Q: The target is RelE, the mRNA-cutting toxin of a Clostridia toxin-antitoxin pair, and the binder is a nanobody. Residues are numbered straight along each chain.
Target sequence: MYKILPLKKKIEKSIRELPPAYRNKLKDAFQEIETSPYYHPTGKISPFKGNLKHLGWHYDLSDNYRIHYEIDEATKEITITYIGPHPKYK
Starting binder sequence: QVQLQESGGGLVQPGGSLRLSCAASGDISSIDAMGWYRQSPGKQRELVATIHDNGFIYHVYSVKGRFTISRENAKNAWYLQMNSLKPEDTGVYYCHALLRGRRTSWGQGTQVTVSS

Here is the predicted structure of the unmutated complex.
């Protein structure tokens, strides 16, 4: 059983700034991440790849909004590192 | 599209072994990850193991050390080697693919029965 650690203040601020539709999805999203952090049957969970693989995993709230997280497999603890729109890359 | 076909199920005694195979056809290059699920009577499908295209492998704790997921690229096939089988491993086993663009595909299932 995996457990999400208490959210950092930066993440709590990000949640307050989300559009309401995405904020309403977070409870279910966190529960799905805690239940199965490495594989989701509808494809919402993927690892970061290539030179970004150190960022861990992401859960797609939509095409444009996502949750990033890291997993400590030894302790079964999950740290949420980002919630928001897909980071832009120029 | 991707089509998935499981094989290798059957009846086995406790302590025995089976190897399940999942053969993929169609747009193989679009497969980002493969998972094995199982469903016991009256229960929901549950994840058993997964392998991602970056090589990451995960087995749920109830099968860790007994089951091994693997991939054979030359055959477009994935496997679940199941050792030290227990009656609680009984169920229908499904392979599942995650495809590019958040598309997915299920196989049709193969029955595994572990009984004396």
């Amino acid at each position: 059983m995996y457990k999400i650690l208490p959210l950092k203040k930066k993440i709590e601020k990000s949640i307050r700034e989300l559009p309401p539709a995405y904020r309403n999805k977070l409870k279910d999203a966190f529960q799905e991440i805690e239940t199965s952090p490495y594989y989701h049957p509808t494809g919402k969970i993927s690892p970061f790849k290539g030179n970004l693989k150190h960022l861990g995993w992401h859960y797609d709230l939509s095409d444009n909004y996502r949750i990033h997280y890291e997993i400590d497999e030894a302790t079964k603890e999950i740290t949420i590192t980002y919630i928001g729109p897909h980071p832009k890359y120029k | 599209q991707v089509q998935l076909q499981e094989s290798g199920g059957g009846l086995v005694q406790p302590g025995g072994s089976l190897r399940l195979s999942c053969a993929a056809s169609g747009d193989i290059s679009s497969i980002d990850a493969m998972g094995w699920y199982r469903q016991s009577p009256g229960k929901q499908r549950e994840l058993v193991a997964t392998i991602h295209d970056n090589g990451f492998i995960y087995h749920v704790y109830s099968v860790k050390g007994r089951f091994t997921i693997s991939r054979e690229n030359a055959k477009n096939a994935w496997y679940l080697q199941m050792n030290s089988l227990k009656p609680e491993d009984t169920g229908v086993y499904y392979c599942h693919a995650l495809l590019r663009g958040r598309r997915t595909s299920w196989g049709q299932g193969t029955q595994v029965t572990v009984s004396s």
How does the starting design sit?

A: Everything here, structures and binding outcomes alike, is computed, not measured. In the model, all three CDR loops gather around the target's Y39. A33 and T50 lie against it, as do Y37 and L47 from the framework, and G35 hydrogen-bonds to it through its backbone. H96, in CDR3, touches Y39 and P41 and hydrogen-bonds to both. In CDR2, H52 meets P47 and W57 and hydrogen-bonds to the backbone of Y38, while F56 covers Y38 and W57 and Y58 adds to Y38. Charge frames the site: D32 and D53 form salt bridges with the target's K49, and R102 forms them with its D60 and D63. L98 touches Y39 and G43, and T104 touches T42. This design is the first incumbent.

Q: Start in CDR2 with F56->P. The phenylalanine lies on the target's Y38 and W57. Does the change damage binding?

A: It does; predicted binding suffers. P56 keeps no lasting contact with the target, and D53's salt bridge with K49 and R102's contact with G43 vanish too. Probably the small proline ring can't replace a flat aromatic one beside a tyrosine and a tryptophan. The starting design remains the incumbent.

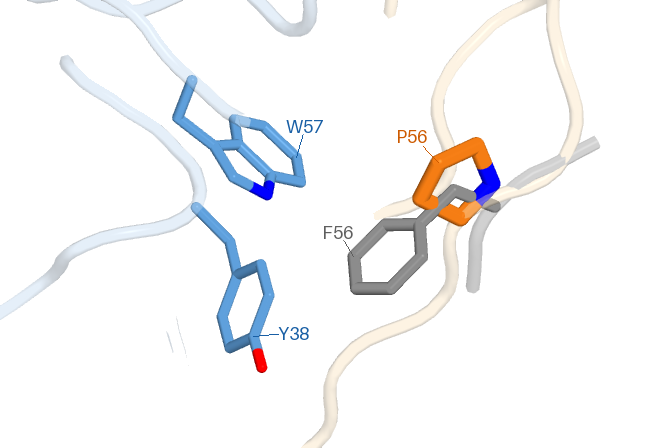
F56->P in close-up, with the old side chain gray, the new one orange and the target's Y38 and W57 blue. Each close-up shows one of several predicted models, with close polar atoms joined by dashes; the description keeps to bonds found in a majority of the models.

Q: At the end of CDR3, T104 rests on the target's T42. What verdict would you give T104->Y?

A: Favourable; binding is predicted to go up. Y104 still rests on T42, so the list of contacts hardly changes. A likely reason is size: tyrosine offers more surface to the same neighbor. This variant becomes the incumbent, so Y104 is carried forward.

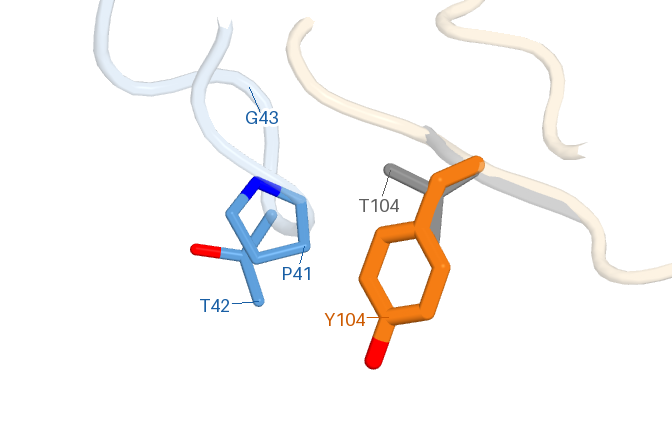
T104->Y in close-up, with the target's P41, T42 and G43.

Q: R102, also in CDR3, touches the target's G43 and forms salt bridges with D60 and D63. If we swap in the R102->N variant, does the binder hold on any differently?

A: Yes, it is predicted to lose hold. N102 makes only slight contact with T42, G43 and D60. The inference is simple: asparagine is shorter and uncharged, so it can't answer two acidic residues as arginine does. The incumbent keeps R102.

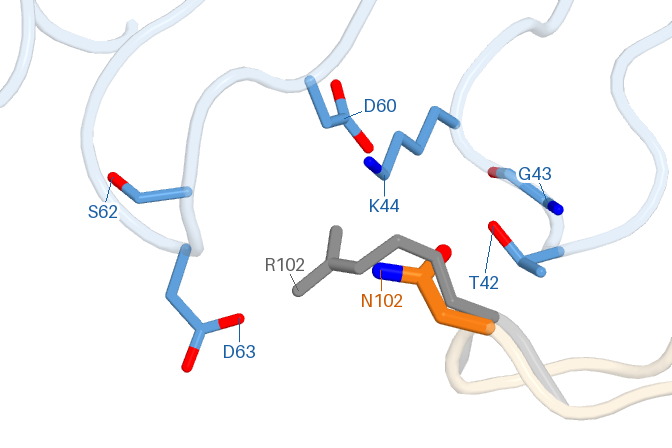
R102->N in close-up, with the target's T42, G43, K44, D60, S62 and D63.

Q: In CDR1, G35 has no side chain, and its backbone hydrogen-bonds to the target's Y39. Assess whether G35->P damages binding.

A: It does; predicted binding suffers badly. The model finds no placement it can trust, so there are no new contacts to read. Perhaps proline is too bulky and rigid for a spot that glycine fills. The incumbent stands.

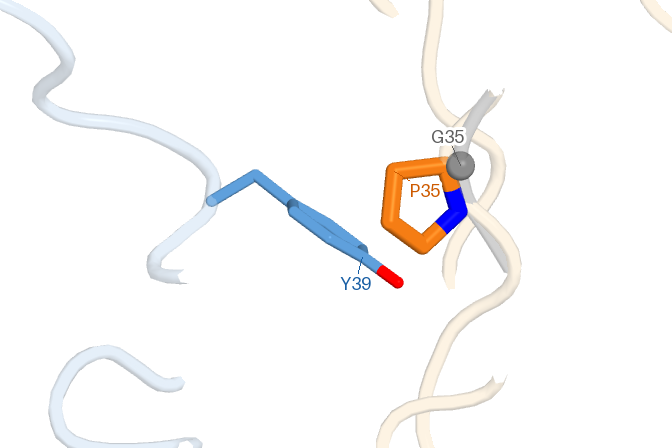
G35->P laid onto the earlier design's pose, with the target's Y39.

Q: Now a pair, G35->L + F56->P. One replaces the glycine that bonds to Y39, the other the phenylalanine on Y38 and W57. Your verdict?

A: Unfavourable; binding is predicted to go down sharply. Again the model gives no reliable pose. F56->P alone already costs binding in the first variant, and leucine adds bulk at 35, but the pair can't show how much each contributes. Neither change is kept.

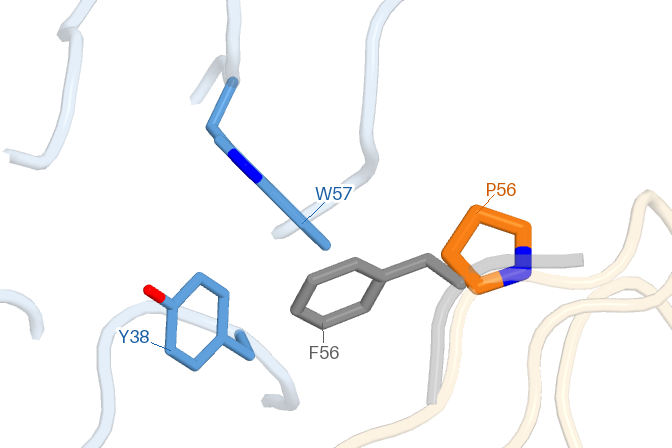
F56->P from the paired variant, laid onto the earlier design's pose, with the target's Y38 and W57.

Q: H96 touches the target's Y39 and P41 and hydrogen-bonds to both, with its side chain and its backbone. With H96->F, does the binder hold on any differently?

A: Yes, the prediction is a large loss of hold. The docked position is too uncertain to say what F96 touches. Phenylalanine keeps an aromatic ring but can't form side-chain hydrogen bonds, which suggests that histidine's polarity matters here. H96 stays in the incumbent.

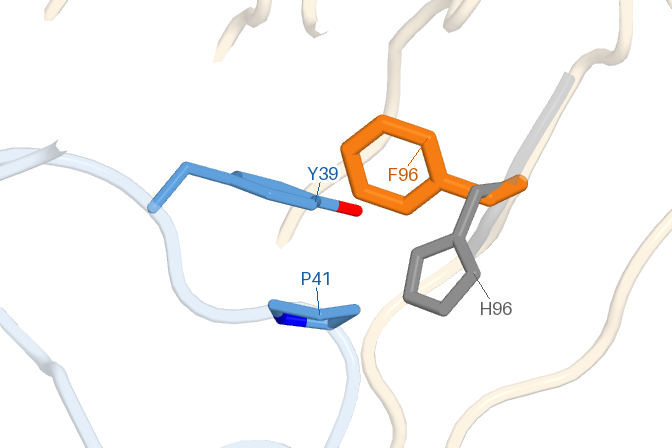
H96->F laid onto the earlier design's pose, with the target's Y39 and P41.

Q: Back to 104, where the incumbent's tyrosine rests on T42. Does Y104->S damage binding?

A: It does; predicted binding suffers. S104 gains a hydrogen bond to the backbone of the target's P41 but gives up the contact with T42. It seems that one polar contact doesn't repay the lost tyrosine surface. Y104 stays.

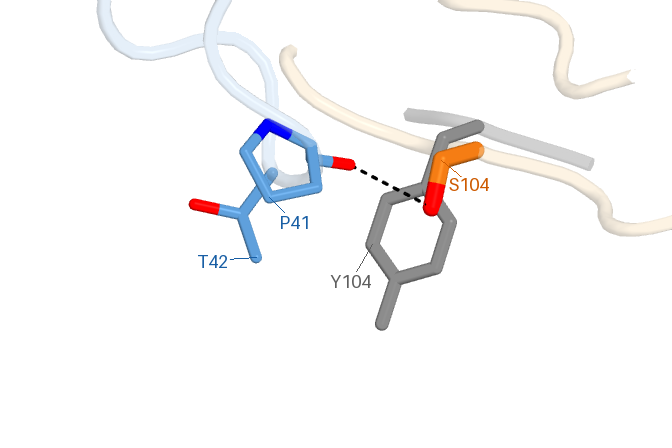
Y104->S in close-up, with the target's P41 and T42.

Q: Next, M34->D + T50->G. M34 only grazes the target's Y39, while T50 lies against it. What verdict do you give?

A: Unfavourable; binding is predicted to go down a long way. D34 and G50 both just graze Y39, and the neighbors suffer: A33 loses its contact with Y39, and G35 and H96 lose their backbone hydrogen bonds to it. One change brings a charge near an aromatic residue and the other strips away a side chain, so either could be at fault. The incumbent is unchanged.

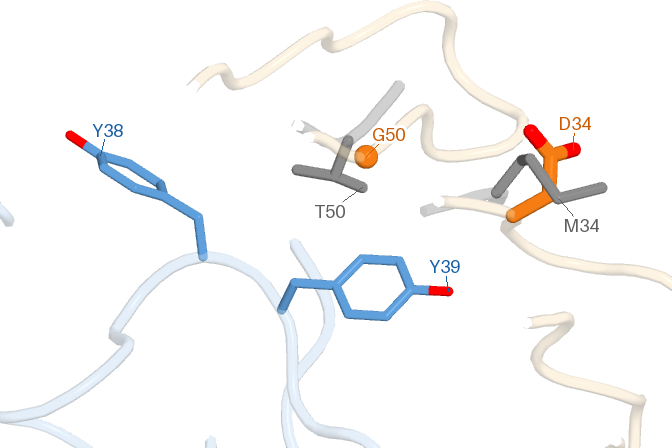
M34->D + T50->G in close-up, with the target's Y38 and Y39.

Q: Try M34->L + H96->M. The first residue grazes Y39; the second is the histidine bonded to Y39 and P41. Does the binder hold on any differently?

A: Yes, it is expected to lose much of its hold. No dependable pose emerges, so the new contacts are unknown. Methionine, like phenylalanine in the earlier variant, can't match histidine's side-chain hydrogen bonds, which makes position 96 a plausible culprit, though the pair doesn't prove it. Both original residues remain.

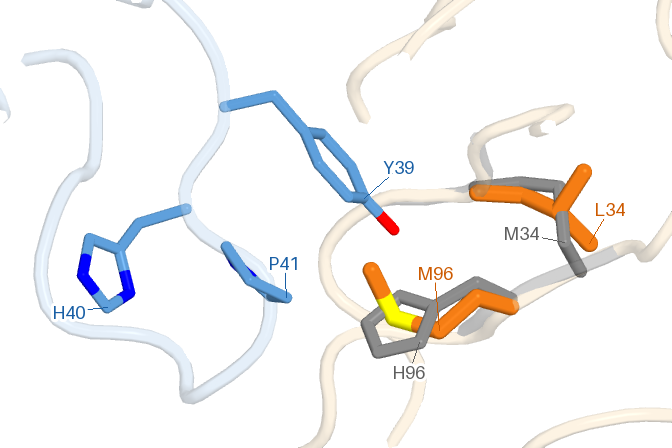
M34->L + H96->M laid onto the earlier design's pose, with the target's Y39, H40 and P41.

Q: In CDR2, N54 makes only light contact with the target's P47 and F48. Assess whether N54->T damages binding.

A: It doesn't; predicted binding improves. T54 now rests against K49, the lysine that D32 and D53 already hold by charge. Threonine's methyl group may suit the carbon chain of that lysine, though one small contact is a thin explanation. This variant becomes the incumbent, with T54 and Y104 both in place.

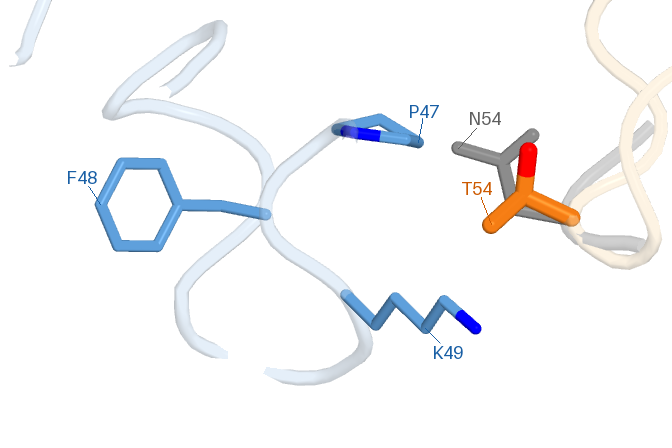
N54->T in close-up, with the target's P47, F48 and K49.

Q: Then T54->A + F56->I, which replaces the threonine on K49 and the phenylalanine on Y38 and W57. Verdict?

A: Unfavourable; binding is predicted to go down heavily. A54 has no lasting contact, I56 keeps W57 but loses Y38, and D53's salt bridge with K49 disappears. Isoleucine is greasy but not aromatic, which may be why it covers less. The two changes can't be separated, and the incumbent keeps T54 and F56.

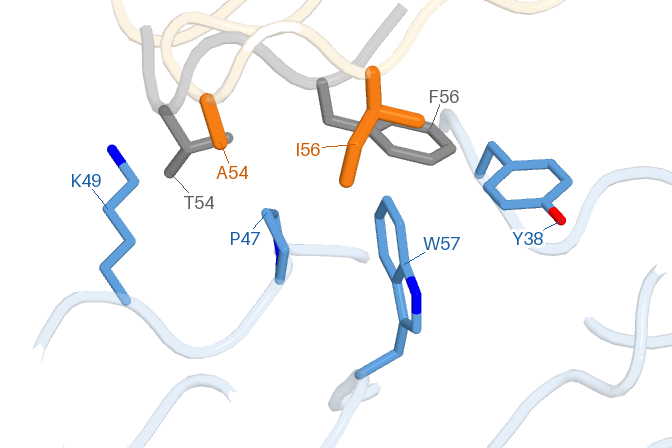
T54->A + F56->I in close-up, with the target's Y38, P47, K49 and W57.

Q: Return to G35 and its backbone hydrogen bond to Y39. If we swap in G35->A, does the binder hold on any differently?

A: Not really; the prediction is about the same as before. A35 touches Y39 with its side chain, while the backbone hydrogen bond is no longer seen. The small methyl contact may offset that loss. With no gain, the incumbent keeps glycine.

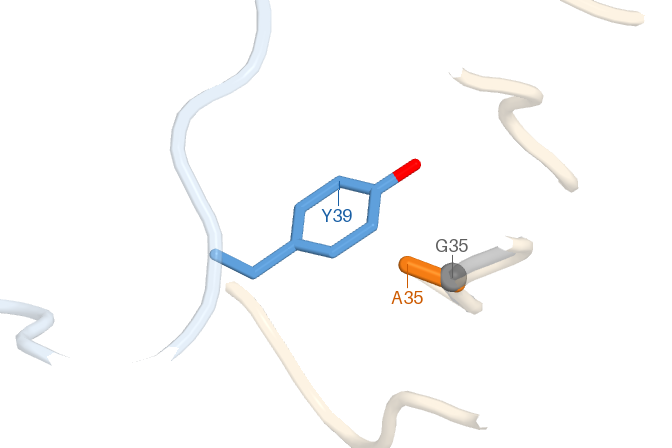
G35->A in close-up, with the target's Y39.

Q: What about G35->Y + Y104->T? One puts a large ring where the glycine bonds to Y39; the other returns 104, now on T42, to its starting residue. Does the pair damage binding?

A: It does; predicted binding suffers badly, and the pose can't be trusted. T104 is the weaker choice in the earlier comparison, but that gap is smaller than this drop. Tyrosine's bulk at 35 is therefore the likelier main cause, by inference only. The incumbent holds.

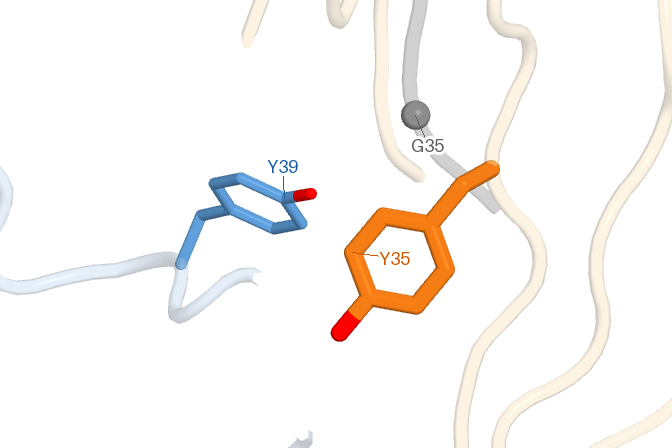
G35->Y from the paired variant, in close-up with the target's Y39.

Q: Consider M34->V + L98->N. M34 grazes Y39, and L98 touches Y39 and G43. What is the verdict?

A: Favourable; binding is predicted to go up. V34 still only grazes Y39. N98 touches Y39, hydrogen-bonds to it through its backbone, and uses its side chain to hydrogen-bond to the backbone of H40 and G43. R102 also gains contact with D60 and D63. Asparagine's polar side chain can make bonds that leucine can't, which probably helps, but the share due to V34 is unknown. This variant becomes the incumbent, and both changes go forward.

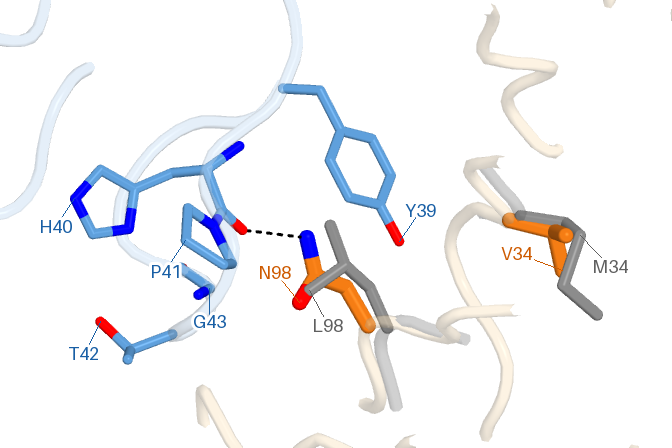
M34->V + L98->N in close-up, with the target's Y39, H40, P41, T42 and G43.

Q: Now D32->Y + N98->Q. D32 holds K49 by a salt bridge, and N98 bonds to Y39, H40 and G43. Does the binder hold on any differently?

A: Yes, it is predicted to lose hold by a wide margin. Y32 swaps the salt bridge for a hydrogen bond to S46. Q98 still touches Y39 and G43 and bonds to the backbone of H40 and I45, but its own backbone bond to Y39 is gone, as is R102's contact with G43. Losing the negative charge facing K49 is a reasonable suspect, yet the longer side chain at 98 may share the blame. Neither change is kept.

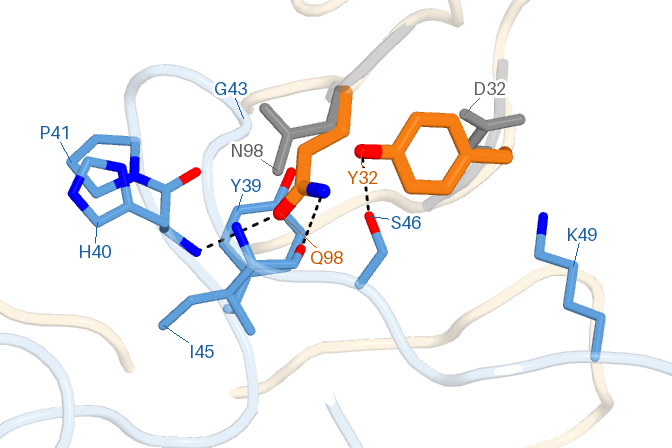
D32->Y + N98->Q in close-up, with the target's Y39, H40, P41, G43, I45, S46 and K49.

Q: Once more at 56, where the phenylalanine covers Y38 and W57: does F56->G damage binding?

A: It does; predicted binding suffers badly. G56 has no lasting contact. Y58 loses a hydrogen bond to the target's Y2, N98 loses its bond to the backbone of G43, and the binder's K64 comes close to the target's K76, a like charge. The plainest reading is that glycine has no side chain to cover the two aromatic residues. F56 stays.

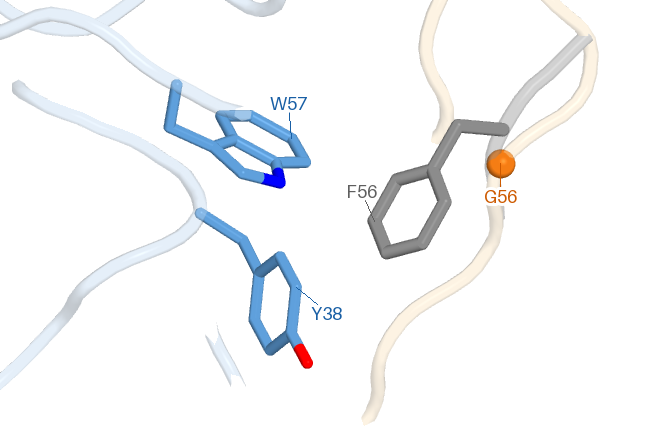
F56->G in close-up, with the target's Y38 and W57.

Q: Which design stands at the end?

A: The incumbent that carries T104->Y, N54->T, M34->V and L98->N. It is predicted to bind far better than the starting design.
Final binder sequence: QVQLQESGGGLVQPGGSLRLSCAASGDISSIDAVGWYRQSPGKQRELVATIHDTGFIYHVYSVKGRFTISRENAKNAWYLQMNSLKPEDTGVYYCHANLRGRRYSWGQGTQVTVSS

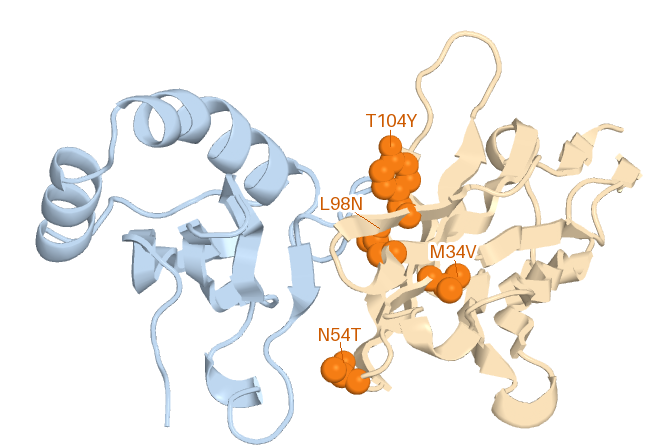
The whole final complex, with the target pale blue, the binder pale orange and the side chains that differ from the start as orange spheres.

Q: What does this target want from a binder?

A: The predictions favor a close fit around Y39, with charges placed at the edges. Position 56 wants an aromatic side chain over Y38 and W57: proline and glycine each fail alone, and isoleucine fails in a pair. Position 96 wants histidine, since phenylalanine fails alone and methionine fails in a pair. Position 35 wants something tiny: alanine matches glycine, proline does badly, and leucine and tyrosine do badly in pairs. R102 should keep its positive charge for D60 and D63. An acid at 32, and probably at 53, suits K49, though 32 is tested only in a pair and 53 never directly. At 104, tyrosine is favored over threonine and serine. At 54, threonine is favored over asparagine, while alanine is tested only in a pair. Asparagine at 98 looks useful, but it arrives with V34, and glutamine there is tested only alongside the loss of D32. Avoid bulk at 35, and avoid giving up the ring at 56, the histidine at 96 or the charge at 102.